Biochemist: The target is a histidinol-phosphatase from Coriobacteriales, possibly just one domain of it: MRWGSIHWLGDPGNIMAGAAGAAGTADVPRADPPNSDAGWIDYDADLHVWKNLGVYEVWRRYVDAWCAACESPLDFDVMAHPDLPMRFANEGLAPDFDLAPLWDQMAACAHDTHRRVEVSTAGMRKSVNDYYPTHGLLERFAHAGVPIAFGSDAHRACDICWGIRDAYAFAHSCGYRSFDIPRDAGAWETVSL

The starting design is a 63-residue helical minibinder: NEEKLYELLAIAKLTIVAEEEGYEEAARTLLEIFKDDAESMGMKVPPIEELKEELKKLVKEYQ

Structure prediction before any mutation:
């Protein structure tokens, strides 16, 4: 399983380390002191990143890092939880700007670089209480012809595919009629919905 | 290895949910994928017609 993820915002040169690929998801550098612009965007102890940058700048940097990971030579197949900055949307950090330009950028980038995107149920276990990606972004991925794979960010057997029950209907409502399953030797198989 | 087992369990859960939600073609394809992957790991897998019930047991055990 070869997945890329963006969790860390910091010096632009450090963002690529958070997207590392096939041998495992790269962990990112530890957070700088609380009054820094660097930190984990989905971690409660690093909310200073959001306060220092503001919601729009967190999203802009995230999308830049996300697209840079797509364009990178790193050997991975799937971009995990493609709108992770939604994590705290129901805790007062909802986007107060139009996401459409950033969503369009992500969809074009994933398509042009031949990446898959994850439909993740992990957000259903969090305060955001929604899929990653949300409907608007997943619909744009569908229109761009970007393949999907399902995930739950599970670290225990009991969490594997948690919340998958509604995820088929969700993907179908966004325009998907298939999804991809990883196979041996880095191959993928497409499953019709 | 442990990662391969988690991947196999994930396919099992995807199969059972697809069956329960009426995605019959997806469930059929996923069941065949499960069988192929399990056999490649050296597991003894029952015939397809019995396999679905074994997957229900496996999924329940690891819920």
């Amino acid at each position: 399983m070869r997945w890329g993820s963006i969790h860390w915002l910091g010096d632009p040169g450090n963002i690529m380390a958070g997207a590392a690929g096939a041998a495992g998801t790269a962990d990112v550098p530890r957070a700088d002191p609380p009054n820094s612009d660097a930190g984990w965007i989905d971690y409660d102890a690093d909310l200073h990143v959001w306060k220092n940058l503001g919601v729009y700048e967190v999203w802009r940097r995230y999308v830049d890092a996300w697209c840079a990971a797509c364009e990178s030579p790193l050997d991975f197949d799937v971009m995990a939880h493609p709108d992770l900055p939604m994590r705290f949307a129901n805790e007062g950090l909802a986007p107060d700007f139009d996401l459409a330009p950033l969503w369009d950028q992500m969809a074009a980038c994933a398509h042009d670089t031949h990446r898959r995107v994850e439909v993740s149920t992990a957000g259903m276990r969090k305060s955001v209480n929604d899929y990653y990606p949300t409907h608007g972004l997943l619909e744009r991925f569908a229109h761009a012809g970007v393949p999907i794979a399902f995930g739950s960010d599970a670290h225990r057997a009991c969490d594997i595919c948690w919340g998958i029950r509604d995820a088929y209907a969700f993907a179908h409502s966004c325009g998907y009629r298939s999804f991809d399953i990883p196979r041996d030797a880095g191959a993928w198989e497409t499953v019709s919905l | 290895n442990e990662e391969k087992l988690y991947e196999l369990l994930a396919i099992a859960k995807l199969t059972i949910v697809a069956e329960e939600e009426g995605y019959e073609e997806a469930a059929r394809t996923l069941l065949e994928i499960f069988k192929d992957d399990a056999e490649s790991m050296g597991m003894k897998v029952p015939p397809i017609e019995e396999l679905k019930e074994e997957l229900k047991k496996l999924v329940k055990e690891y819920q």

Where do they meet?

Structural biologist: The binder's helix 1 lies along target residues A157 to Y168, and its helix 2 crosses the target's strands around I181, R183, E189 and V191. Every structure and effect here is a prediction, with no binding measurements behind it.

Biochemist: What does A10E do, in the binder's helix 1?

Structural biologist: It is predicted to bind about as tightly as the start, which remains the running best. Alanine grazes target I160 and C161, while glutamate only brushes F150, G151 and S152, finding no charged partner.

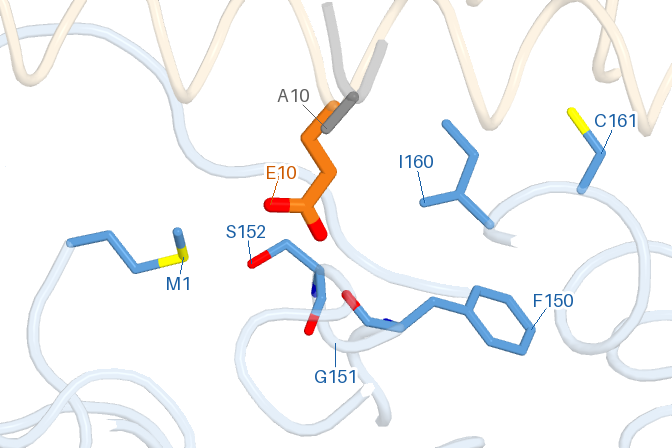
A10E near target F150, I160 and C161, with the old side chain gray, the new one orange and target residues blue. In every panel, a dashed line is a polar contact in that particular model; only those that persist from model to model count as bonds in the text.

Biochemist: And E7Q, in the same helix?

Structural biologist: That variant is expected to be a stronger binder and becomes the running best. Glutamate hardly reaches target M1, whereas glutamine hydrogen-bonds to the backbone of target P182. An amide can donate a hydrogen bond where a carboxylate cannot, which may explain the gain.

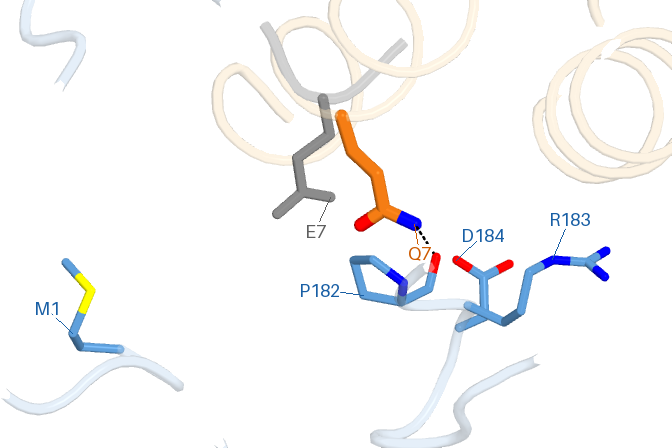
E7Q with target M1, P182, R183 and D184.

Biochemist: With Q7 in place, what about A10M?

Structural biologist: The calculation has no real preference, so A10 stays. Methionine packs against target C161 and P182, but binder Y6 loses contact with target A157, perhaps offsetting that.

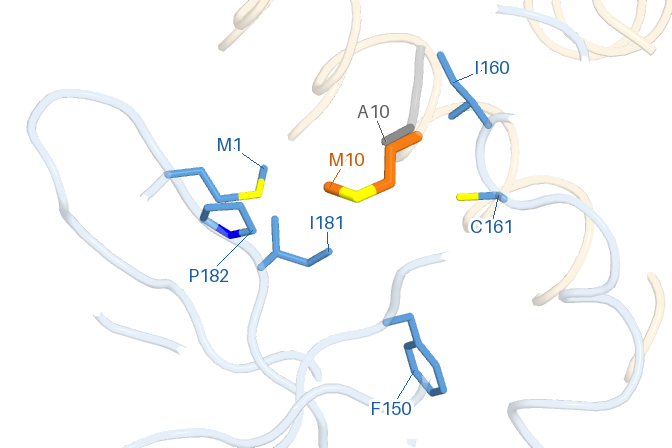
A10M with target I160, C161 and P182.

Biochemist: What happens with Y6V, early in helix 1?

Structural biologist: It is level with the running best by the score and is not kept. Tyrosine rests on target A157 and I160, while the shorter valine just skims I160. The ring's packing seems dispensable here.

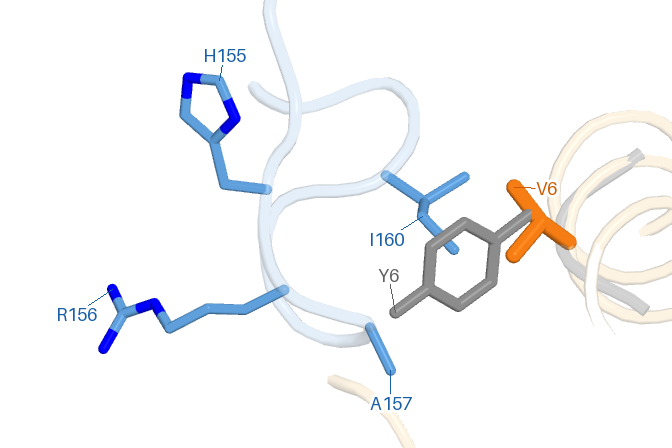
Y6V with target A157 and I160.

Biochemist: How does A26G fare, in helix 2?

Structural biologist: It is favored by the calculation and joins Q7 in the running best. Alanine lightly touches target F179, V191 and S192, and glycine only the last two. Elsewhere, binder L14 gains packing on target Y168, V17 and E21 pack against target R165, and E21 moves away from the like-charged target D166. Glycine usually costs helix stability, but removing the methyl may let the binder settle differently.

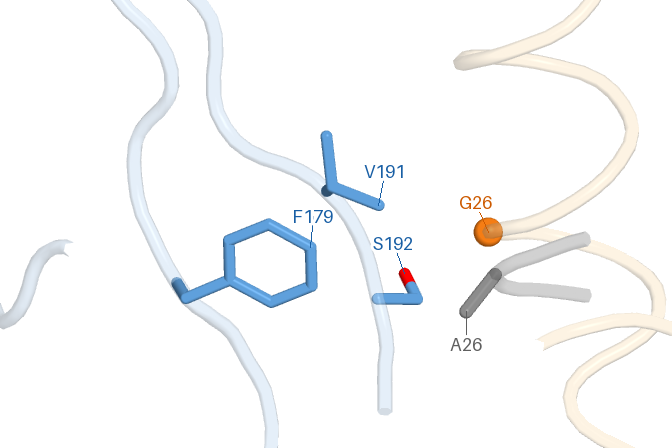
A26G with target F179, V191 and S192.

Biochemist: And D36E, farther along that helix?

Structural biologist: Predicted binding is essentially unchanged, so D36 stays. Aspartate scarcely reaches target R183, and the longer glutamate forms a salt bridge with it. Binder D37 already pairs with that arginine, so a second acid may add little.

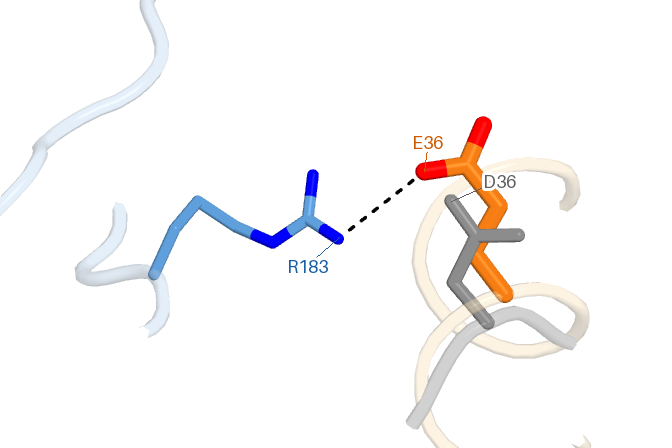
D36E with target R183.

Biochemist: What about the charge reversal E32R, also in helix 2?

Structural biologist: This variant is predicted to bind more tightly and becomes the running best. Glutamate has no lasting target contact, but arginine makes a salt bridge with target E189, plausibly supplying a charge that suits this patch. Binder K13 also gains a hydrogen bond to the backbone of target C161.

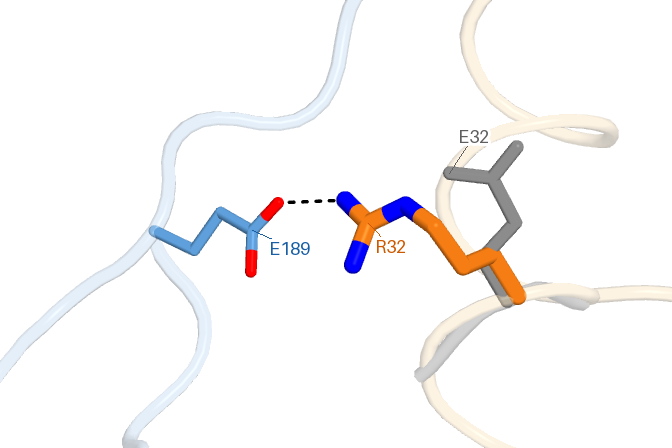
E32R with target E189.

Biochemist: What does Y23N do, in the loop between those helices?

Structural biologist: It is inferior by the score, so Y23 stays. Tyrosine packs against target Y168 and L193, while asparagine hydrogen-bonds to target Y168 and S192. Binder K13 also loses its bonds to the target backbone. The new polar contacts apparently fail to make up for these losses.

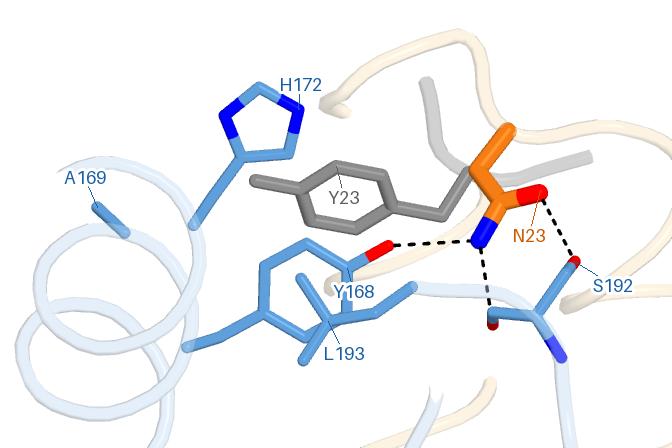
Y23N with target Y168, S192 and L193.

Biochemist: And D37P, in helix 2?

Structural biologist: The calculation strongly disfavors it, and it is dropped. Aspartate forms a salt bridge with target R183, but the proline variant has no reliable placement on the target. Proline removes the charge and can disrupt a helix, and either could be responsible.

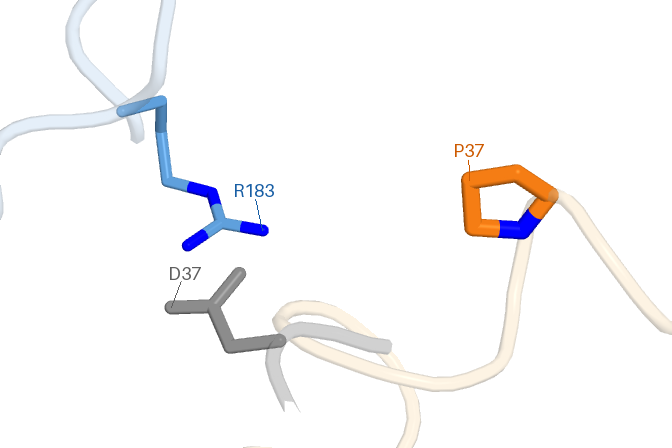
D37P laid onto the earlier design's pose, with target R183.

Biochemist: Back in helix 1, how does K13Q compare?

Structural biologist: It is expected to be a much weaker binder, so K13 stays. Lysine hydrogen-bonds to the backbone of target I160 and C161 and packs against C161 and I164. Glutamine keeps only the C161 packing, probably because it lacks the reach and charged tip that suit backbone carbonyls.

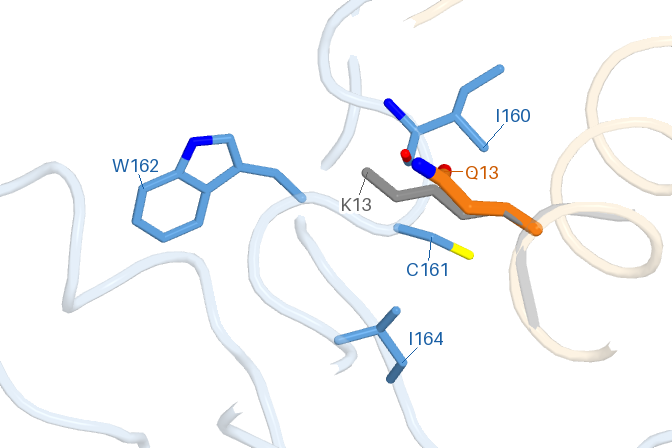
K13Q with target I160, C161 and I164.

Biochemist: What about E21F, at the end of that helix?

Structural biologist: It is far inferior by the score and is set aside. Glutamate both packs against target R165 and forms a salt bridge with it. Phenylalanine spreads over target R165, Y168 and A169, yet the charge pair seems to be worth more than that broader packing.

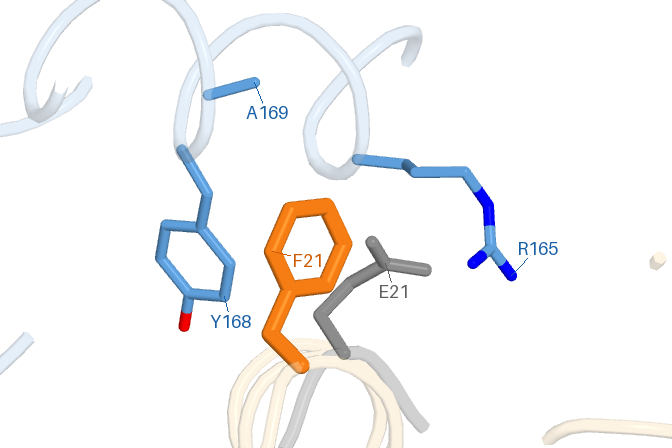
E21F with target R165, Y168 and A169.

Biochemist: What does A10M do now that G26 and R32 are present?

Structural biologist: Here it is predicted to bind much more weakly, so A10 remains. Methionine presses on target I160 and C161, which alanine only grazes, while binder K13 loses its bond to C161 and its packing on target I164. Binder R32 also comes near the like-charged target R183. The same edit was neutral earlier, so room for methionine may depend on how the rest of the binder sits.

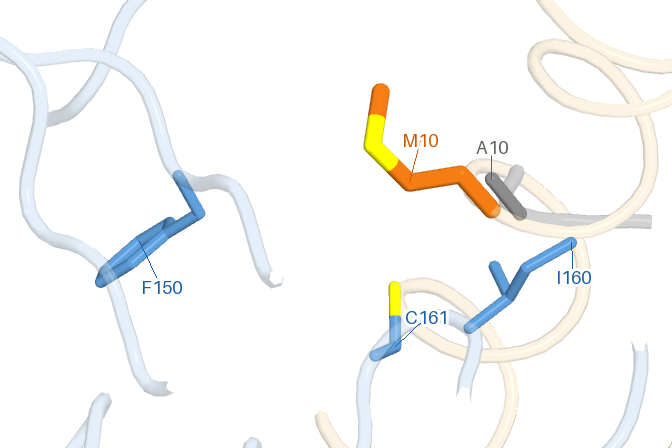
A10M with target F150, I160 and C161.

Biochemist: And Y23G, in the loop?

Structural biologist: It is heavily disfavored by the calculation and is not kept. Glycine has no side chain to lay against target Y168 and L193, and no dependable pose emerges. Together with Y23N, this suggests that tyrosine's packing helps seat the loop.

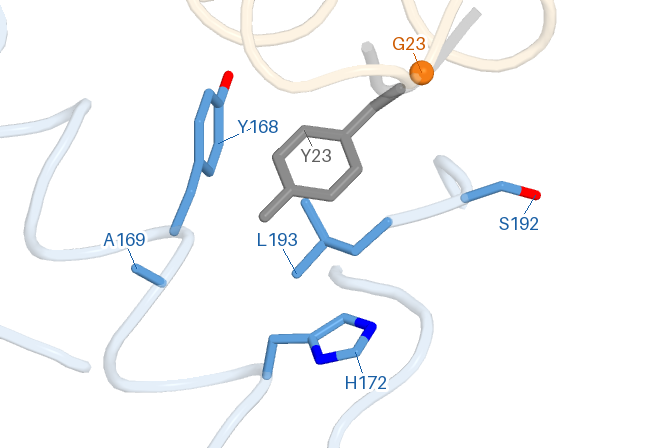
Y23G laid onto the earlier design's pose, with target Y168 and L193.

Biochemist: How does A18E fare, in helix 1?

Structural biologist: The variant is expected to be a far weaker binder, so A18 stays. Alanine sits against target Y168. With glutamate the complex is too uncertain to read contacts from, though a larger, charged group would plausibly fit badly against that ring.

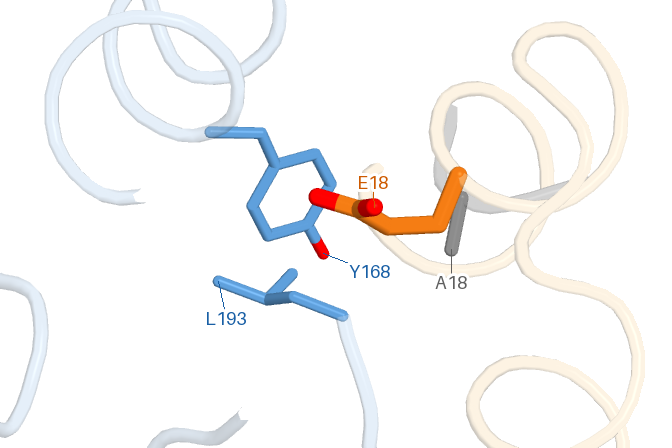
A18E laid onto the earlier design's pose, with target Y168 and L193.

Biochemist: What about E20W, in the same helix?

Structural biologist: By the score it is greatly inferior, and the running best stands. Tryptophan trades glutamate's salt bridge with target R165 for packing against that arginine, and binder K13 loses its bond to target C161 and contact with I164. As at position 21, a ring appears a poor substitute for the acid.

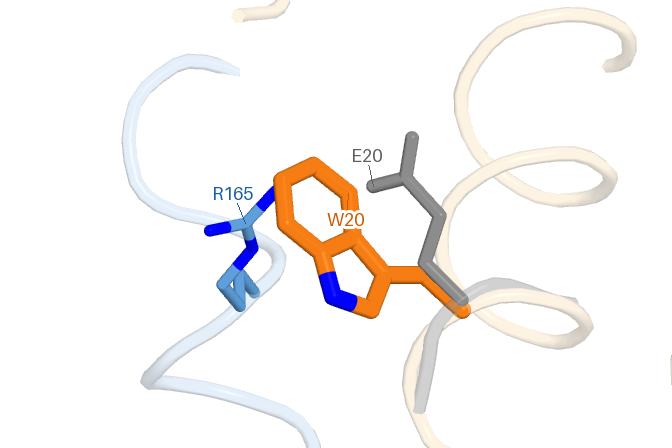
E20W with target R165.

Biochemist: And E20R?

Structural biologist: It is predicted to bind far more weakly, so E20 stays. The salt bridge gives way to a positive charge beside target R165, binder R32 nears target R183, and binder K13 suffers the same losses as with tryptophan. Repulsion may contribute, but both replacements point to the missing acid.

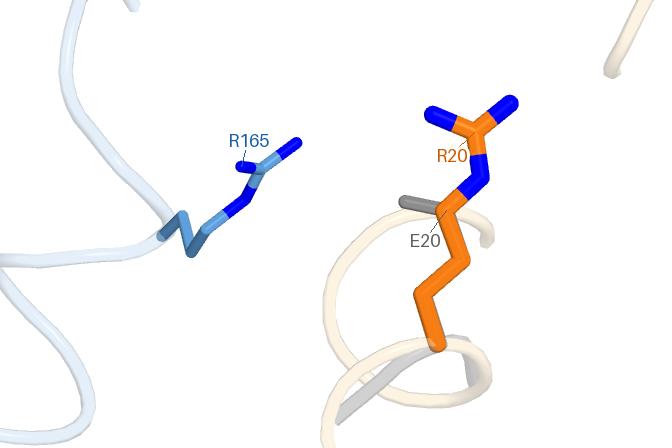
E20R with target R165.

Biochemist: Which design comes out best overall?

Structural biologist: E7Q/A26G/E32R, which is expected to be a much stronger binder than the start and has a confidently predicted interface: NEEKLYQLLAIAKLTIVAEEEGYEEGARTLLRIFKDDAESMGMKVPPIEELKEELKKLVKEYQ

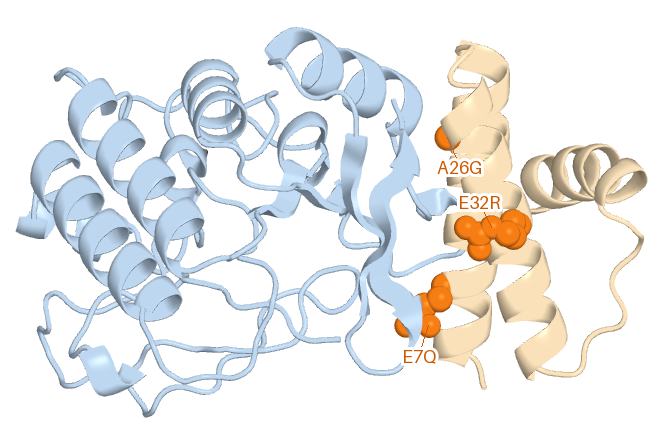
The whole final complex, target pale blue and binder pale orange, with side chains that differ from the start as orange spheres.

Biochemist: So what does this target want from a binder?

Structural biologist: The predictions favor complementary charges around a nonpolar center. On the binder, that means acids at 20 and 21 for target R165, aspartate at 37 for target R183, and arginine at 32 for target E189. They favor lysine at 13 to reach the target backbone at I160 and C161, and both a small alanine at 18 and tyrosine at 23 against target Y168. Binder L14, V17, L30 and I33 supply further packing, though no variant tests them.

Glutamine at 7 and glycine at 26 are also favored, although Q7's hydrogen bond is not a steady feature of the final model. Alanine is the safe choice at 10, while 6 and 36 each tolerated the one edit tried.

The predictions argue against swapping the acids at 20 and 21 for rings, a positive charge at 20, glutamine at 13, glutamate at 18, shrinking Y23, proline at 37, and methionine at 10 in the final design. Added contacts are no guarantee of a predicted gain, especially when they come at the cost of a salt bridge.